The target is an ATP-binding protein from Pseudomonadota.

Target sequence: MTSSQHLTLHFANSAEEAPRIARRIEYYLHDKKISDSIINKILLCVDELITNIIAHAYTDKQEHAVLLDCKVVDNVIELELRDDGVPFDPTTQTRPDVKLSLENRDIGGLGIHLVMTLMDKVEYQREGDFNVLKARISTNSRG

Starting binder sequence: SIEREIEAFLKEMKSIAKELEDIDPRSARFFKIILDAAIKPFNEYKRTKDEYTLGIVLRFGSVLRERAKRILQ

A model of the two together, with the target as the first chain:
């Protein structure tokens, strides 16, 4: 059933998928003996990244597939998300619009700073028709 | 001031996180993680008044508010 080497998930660009994806990742990481502290950071980052894809990658109302890979290699957890939406590199975001305060809804992509704060490394690359975002965090305890 | 508004908001989110511990513990954990992550950039903003740093804090606040809305609705 679940791959012992890594986890690969294909899912629709729908908010309804997020709880299912989180459960699959949580189970996989627990099986790999990852601490709850790190697992919770991973789950939060995944939730924010999926929300970003749903909010920003697609301007049409069509259903699109998203790929997520999660693996643990040599004490590092590696995440990769791939979507075929419009090109969008969230890691190069410029000055935020401070006039859009807490009272205005922030559209997805704004959680990328949280992801970059929680993860050890976040990289973006456009590969053909796909946005590819990679993130990694050490399995060791972090202070 | 915006600093007092942010402090009041973060305090409200801490209260929500505490309420959630028994009802929706995953959301409570997420709130705590985001709140902890916001401490350093908020303290930096208070010292420097750097607008980019304020933007980061406001984005964390927006994440918290959006999550709170989903839970309360």

All structures and binding outcomes below are predictions from modeled complexes, and none was measured.

## Round 1

The affinity conferred by Ile34→Arg/Phe60→Ile was predicted to trail that of the starting sequence, which remained the parent. The changes put a charge in place of a hydrophobic side chain on binder helix 2 and removed an aromatic ring from helix 3. Neither sequence had a reliable placement on the target, so contacts could not explain the difference.

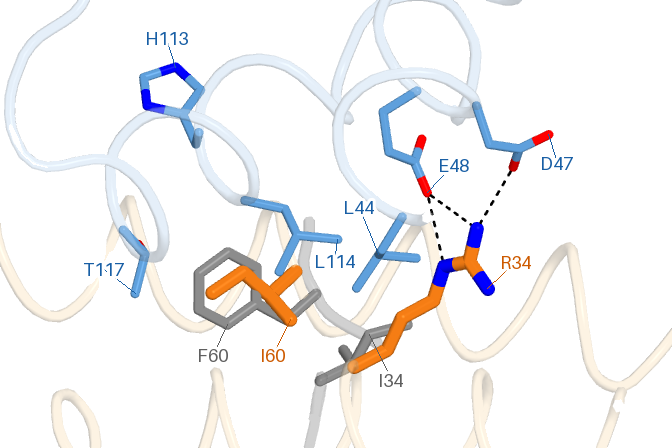
Ile34→Arg/Phe60→Ile with target Leu44, Asp47, Glu48, His113, Leu114 and Thr117, showing old side chains in gray, new ones in orange and target residues in blue. Only one of the repeated predictions is pictured each time, with dashes for its possible hydrogen bonds; the description keeps to bonds found in a majority of the models.

## Round 2

The Arg26→Val/Phe30→Leu variant was expected to lose affinity and was set aside. Helix 2 gave up a positive charge and an aromatic ring for smaller aliphatic groups. The binding mode was uncertain before and after, leaving no basis for blaming either change.

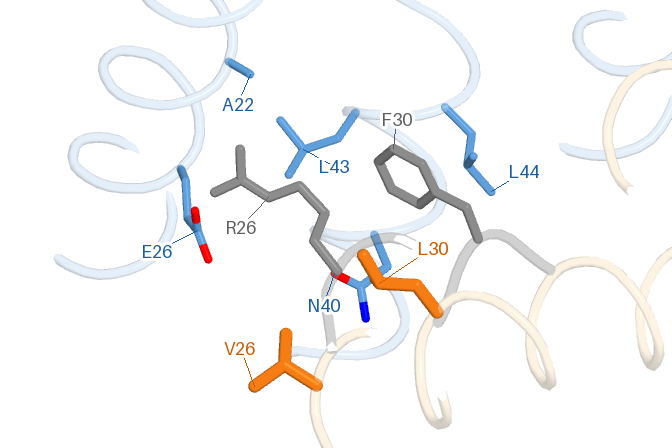
Arg26→Val/Phe30→Leu with target Ala22, Glu26, Asn40, Leu43 and Leu44.

## Round 3

Carrying Ile33→Arg/Arg59→Tyr, the binder was predicted to bind worse than the parent sequence. Helix 2 gained a charge at a hydrophobic position, while helix 3 traded one for a ring. The model again gave no dependable contacts to interpret, and the starting sequence was kept.

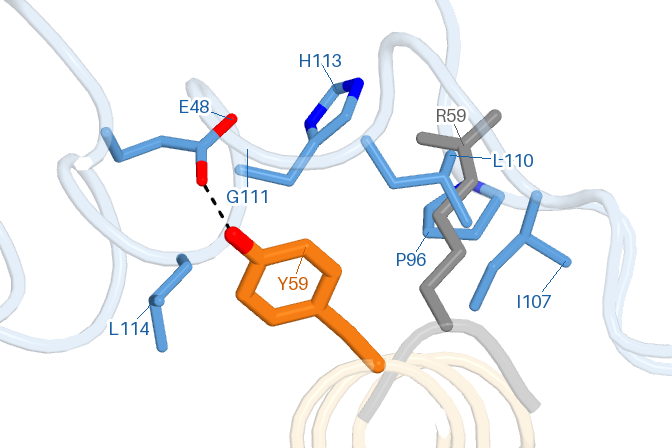
Arg59→Tyr with target Pro96, Leu110, Gly111, His113 and Leu114.

## Round 4

The computed affinity conferred by Tyr52→Glu/Glu66→Arg far exceeded that of the parent sequence, and both helix 3 changes were carried forward. The binder now settled into a defined position, with Arg66 forming a salt bridge to Glu48 on a target helix. Glu52 made no lasting contact with the target. Reversing the charge at 66 plausibly turned repulsion into attraction, although the two changes were never separated.

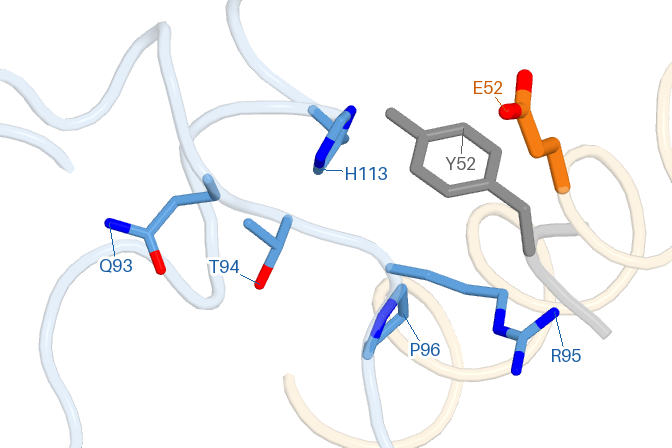
Tyr52→Glu with target Gln93, Thr94, Arg95, Pro96 and His113.

## Round 5

The Val63→Leu variant was predicted to lose affinity and was not kept. On helix 3, Val63 had rested against target Leu110. Leucine also reached target Gly111 and Leu114, and binder Leu58 picked up target Leu102. The added contacts did not explain the loss, though the longer side chain may have crowded a spot that valine already filled.

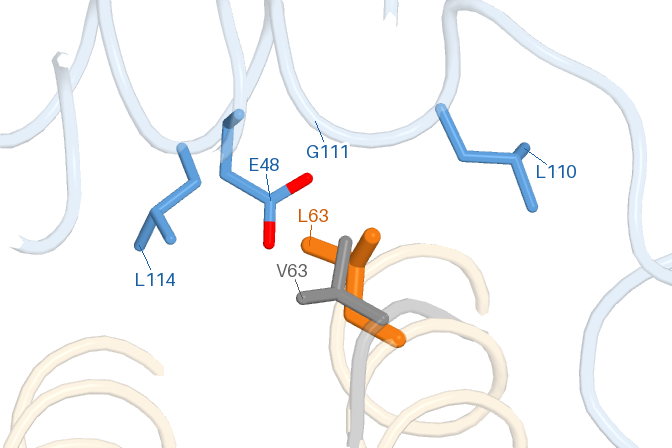
Val63→Leu with target Glu48, Leu110, Gly111 and Leu114.

## Round 6

With Ser62→Pro, the binder was modeled to bind worse than the parent sequence, so serine stayed. Ser62 had only grazed target Leu102. Proline packed against target Leu110, but binder Phe60 lost its contact with target His113. Proline cannot donate a backbone hydrogen bond, and it may have distorted helix 3 in the middle of its binding face.

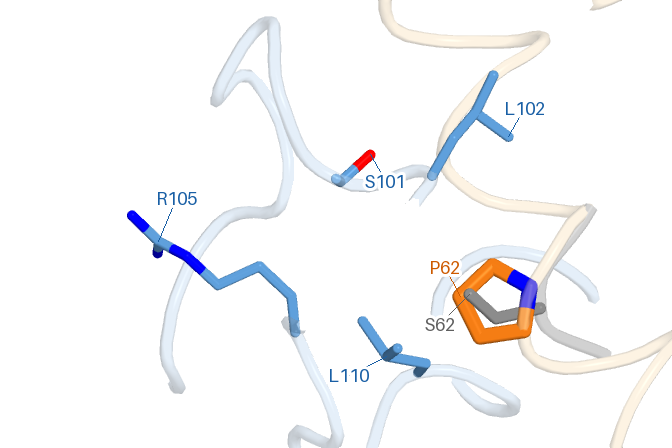
Ser62→Pro with target Ser101, Leu102, Arg105 and Leu110.

## Round 7

The affinity conferred by Gly61→Lys was predicted to exceed that of the parent sequence, and the change was adopted. Neither residue made steady contact with the target, and binder Phe60 lost its packing against target His113, so the interface offered no explanation. Lysine favors a helix much more than glycine does and may have steadied helix 3.

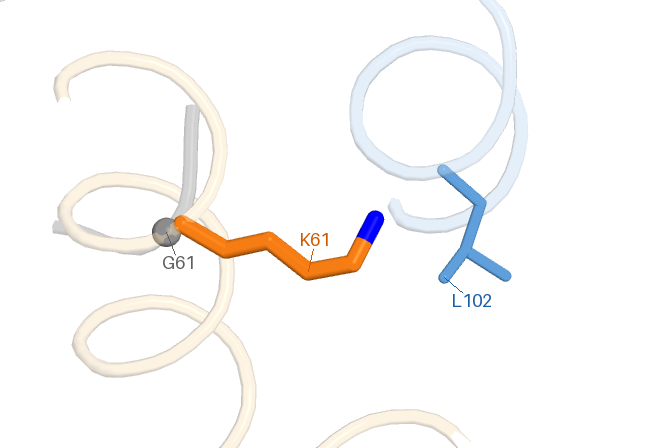
Gly61→Lys with target Leu102.

## Round 8

The Ile56→Leu variant was expected to gain affinity and became the parent sequence. Ile56, on helix 3, had no persistent target contact, whereas leucine packed against target His113. The two residues are the same size, but leucine branches farther from the backbone. That shape probably reached the histidine ring more easily, and it also suits a helix better.

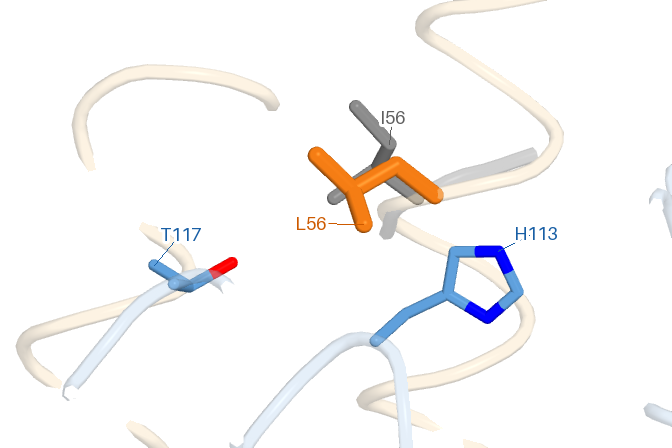
Ile56→Leu with target His113 and Thr117.

## Round 9

Carrying Ile34→Val/Leu58→Lys, the binder was predicted to bind far worse than the parent sequence, and the pair was dropped. Ile34 on helix 2 had packed against target Leu44 and Leu114, and Leu58 on helix 3 against target Val98. The variant had no reliable binding mode. Shortening one hydrophobic side chain or charging the other could each have loosened the fit, and this round could not distinguish them.

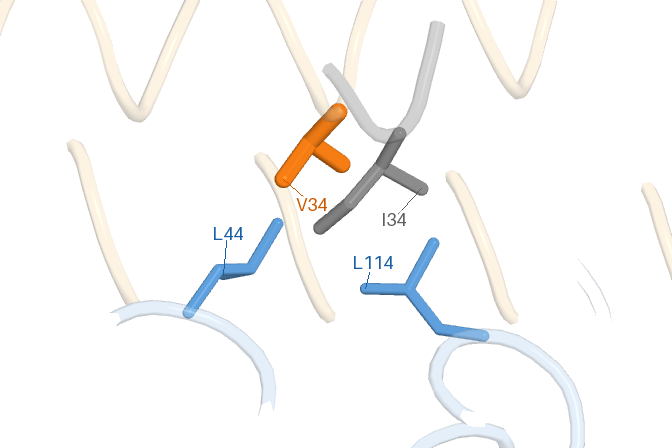
Ile34→Val with target Leu44 and Leu114.

## Round 10

The modeled affinity conferred by Ser62→Pro, now in a parent sequence containing Lys61 and Leu56, fell far short of that parent's. Serine had by this point been lying against target Leu110, and with proline the complex could no longer be placed with confidence. Serine was retained. A loss in both backgrounds supported the inference that helix 3 needed a regular backbone here.

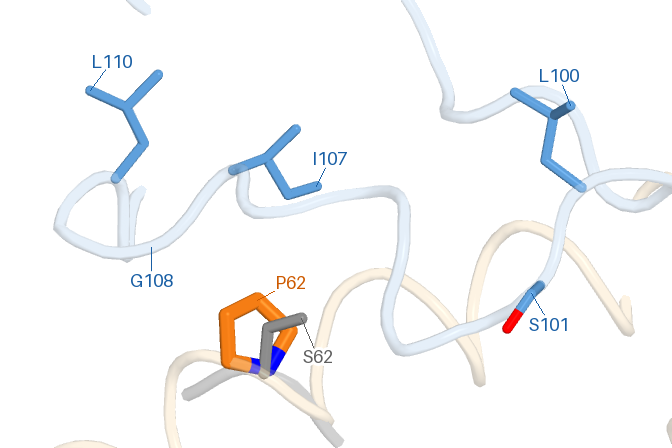
Ser62→Pro with target Leu100, Ser101, Ile107, Gly108 and Leu110.

## Round 11

The Leu58→Lys variant was predicted to lose a great deal of affinity and was discarded. Leucine had packed against target Val98, while lysine left the binder without a well-defined position. A charged group was probably a poor partner for that nonpolar side chain. This change alone was enough for a loss like that of round 9, which left the effect of Ile34→Val unknown.

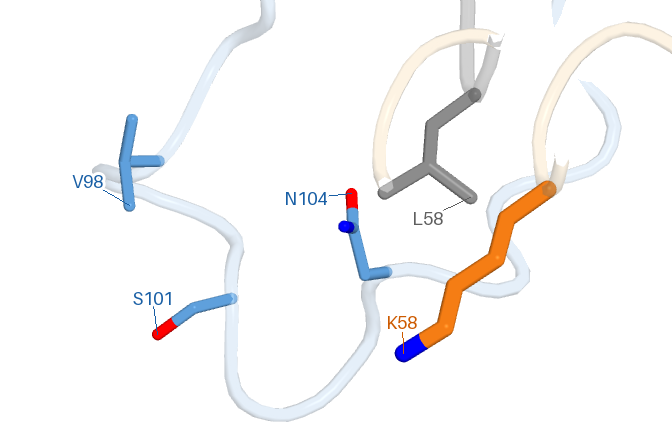
Leu58→Lys with target Val98, Ser101 and Asn104.

## Round 12

With Phe30→Tyr/Ile34→Val on helix 2, the binder was expected to bind far worse than the parent sequence, which stayed in place. Phe30 had packed against target Leu43 and Leu44, and Ile34 against target Leu44 and Leu114. The variant's placement was unreliable. Adding a hydroxyl and removing a methyl group are modest changes, but both fell on the same leucine patch, which may have demanded a close nonpolar fit. Neither was tested alone.

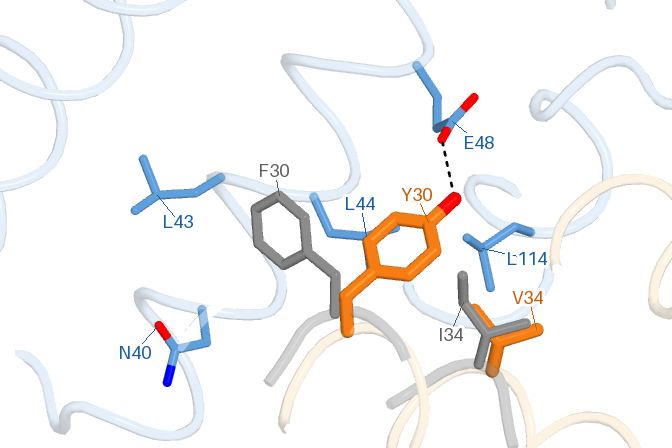
Phe30→Tyr/Ile34→Val with target Asn40, Leu43, Leu44, Glu48 and Leu114.

## Round 13

The affinity conferred by Arg26→Asn/Leu58→Ile was predicted to trail that of the parent sequence by a wide margin, and neither change was kept. Binder Arg26 had formed a salt bridge with target Glu26, and binder Leu58 had lain against target Val98. No dependable binding mode remained. Asparagine is uncharged and cannot form that bridge, while isoleucine keeps leucine's hydrophobicity but alters its shape. Either could have contributed.

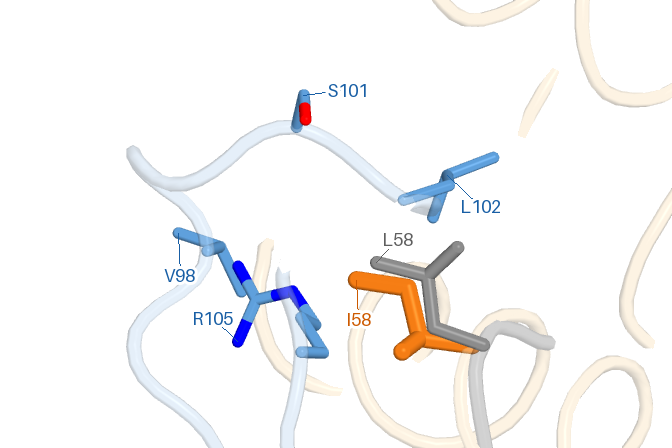
Leu58→Ile with target Val98, Ser101, Leu102 and Arg105.

## Round 14

The Arg29→Ala/Arg59→Glu variant was computed to gain affinity, and both changes entered the parent sequence. On helix 2, Ala29 packed against target Asn40, where arginine had made a hydrogen bond. Binder Arg26 gained packing on target Leu43, and Phe30 on target Asn40, suggesting that this helix sat closer.

On helix 3, Arg59 had packed against target Arg95 and His113 and hydrogen-bonded to the Arg95 backbone. Glu59 instead packed against target Gly111 and His113, with hydrogen bonds to His113 and to the backbone from Gly111 through Leu114. Binder Val63 lost its contact with target Leu110. Glutamate may have suited the exposed backbone NH groups near the start of that target helix, but the gain could not be assigned to either change alone.

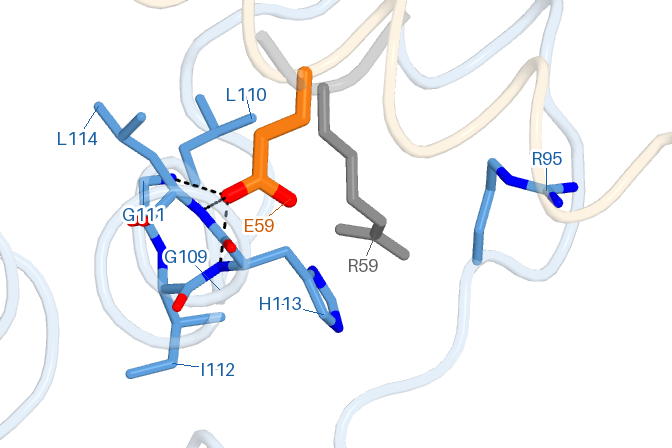
Arg59→Glu with target Arg95, Gly111, Ile112, His113 and Leu114.

## Round 15

Carrying Glu59→Tyr, the binder was predicted to bind far worse than the parent sequence, so glutamate stayed. Tyrosine packed against target Pro96, Gly111, His113 and Leu114 and kept backbone hydrogen bonds to Gly111 and Leu114. The hydrogen bonds to target Ile112 and His113 disappeared, and binder Phe60 came away from target Thr117. The rigid ring may have been too bulky to let helix 3 sit properly.

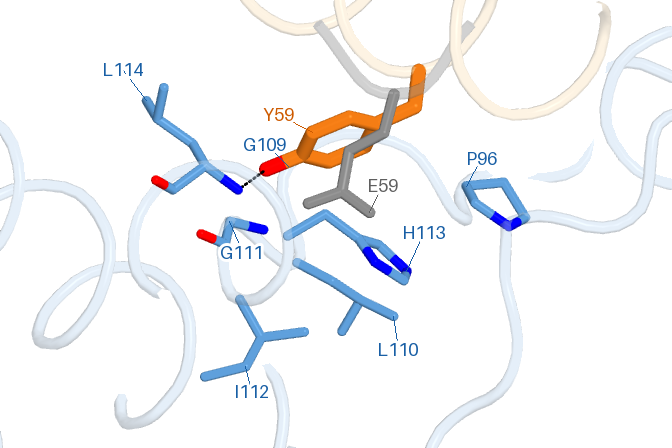
Glu59→Tyr with target Pro96, Gly111, Ile112, His113 and Leu114.

## Round 16

The predicted affinity conferred by Glu59→Ser exceeded that of the parent sequence, and serine was carried forward. It retained only the packing against target His113, while binder Leu58 gained a contact with target Ser101. Glutamate's hydrogen bonds were therefore dispensable. Taken with the tyrosine result, this suggested a tight site where a small polar residue fitted easily and avoided the cost of burying a charge.

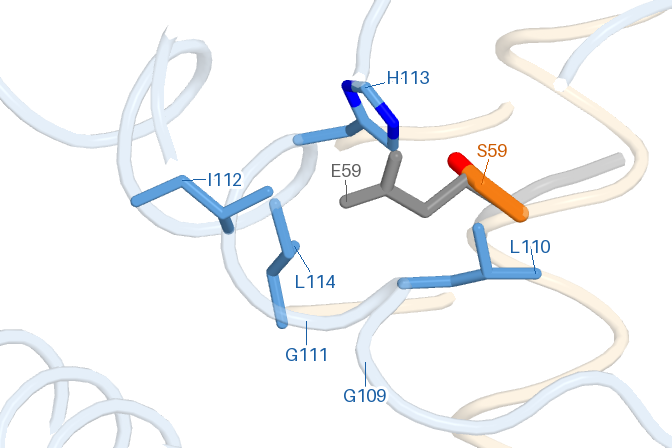
Glu59→Ser with target Gly111, Ile112, His113 and Leu114.

## Round 17

The Glu5→Met variant was expected to keep roughly the affinity of the parent sequence and was not adopted. Glu5, on helix 1, had made no stable target contact, whereas methionine reached target Leu102. Binder Lys61 also gained a hydrogen bond to target Ser101, and binder Arg65 packed against target Asn104. These contacts may have been too peripheral to matter.

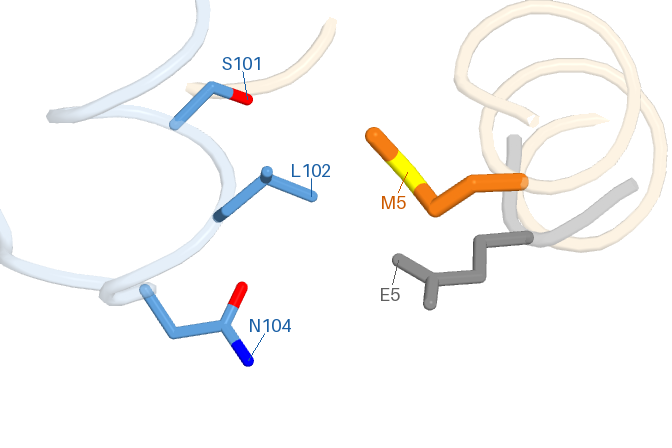
Glu5→Met with target Ser101, Leu102 and Asn104.

## Round 18

With Ala37→Phe/Leu58→Val, the binder was modeled to bind worse than the parent sequence, and both changes were set aside. Ala37, on helix 2, had only brushed target Leu114, Thr117 and Leu118, while phenylalanine packed against target Lys41, Thr117 and Leu118. Val58 touched target Pro96 in place of leucine's contact with Ser101, and binder Ile2 reached target Leu102. The ring may have crowded the interface, or valine may have fitted less well than leucine.

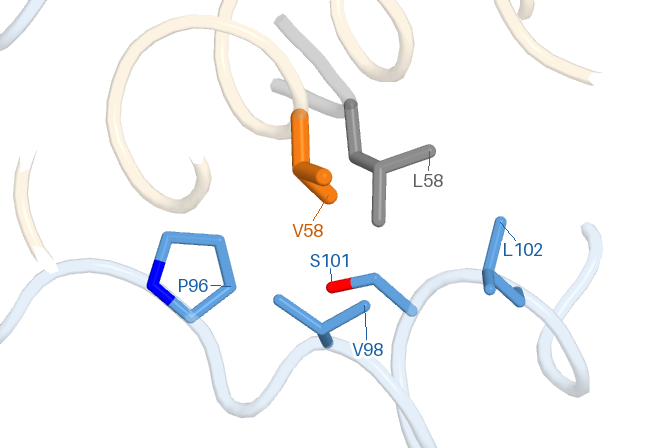
Leu58→Val with target Pro96, Val98, Ser101 and Leu102.

## The resulting design

The best design came from round 16 and carried Arg29→Ala/Tyr52→Glu/Ile56→Leu/Arg59→Ser/Gly61→Lys/Glu66→Arg. It was predicted to bind far better than the starting sequence, with a confidently modeled interface.

Final binder sequence: SIEREIEAFLKEMKSIAKELEDIDPRSAAFFKIILDAAIKPFNEYKRTKDEETLGLVLSFKSVLRRRAKRILQ

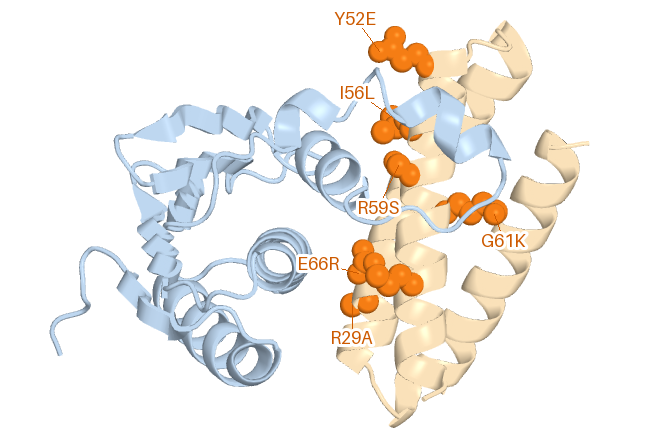
The whole final complex, with the target in pale blue, the binder in pale orange and side chains that differ from the start as orange spheres.

## What the target wants

The predictions favored a hydrophobic center on target Leu43, Leu44, Leu114, Thr117 and Leu118, covered by binder Phe30, Ile33, Ile34 and Phe60. Every variant that altered one of these binder residues fared worse, though always with a second change present. Beside them, the small Ala29 lay against target Asn40.

Around that center, the models favored positive side chains facing the target's acids. Binder Arg26 paired with target Glu26, Arg66 with Glu48, Arg67 with Asp47 and Glu48, and Lys69 with Asp106 in a target loop. Arg66 arrived, together with Glu52, in the round with the largest predicted gain.

Along helix 3, the predictions preferred leucine at 56 and a small serine at 59, both against target His113. They also favored keeping Leu58, which ended against target Ser101, and the compact Val63, with helix-forming lysine in place of glycine at 61. They argued against lysine at 58, tyrosine at 59, proline at 62 and leucine at 63. Extra contacts from larger side chains were a poor guide to predicted affinity, which appeared to depend more on close fit, complementary charge and an undistorted helix.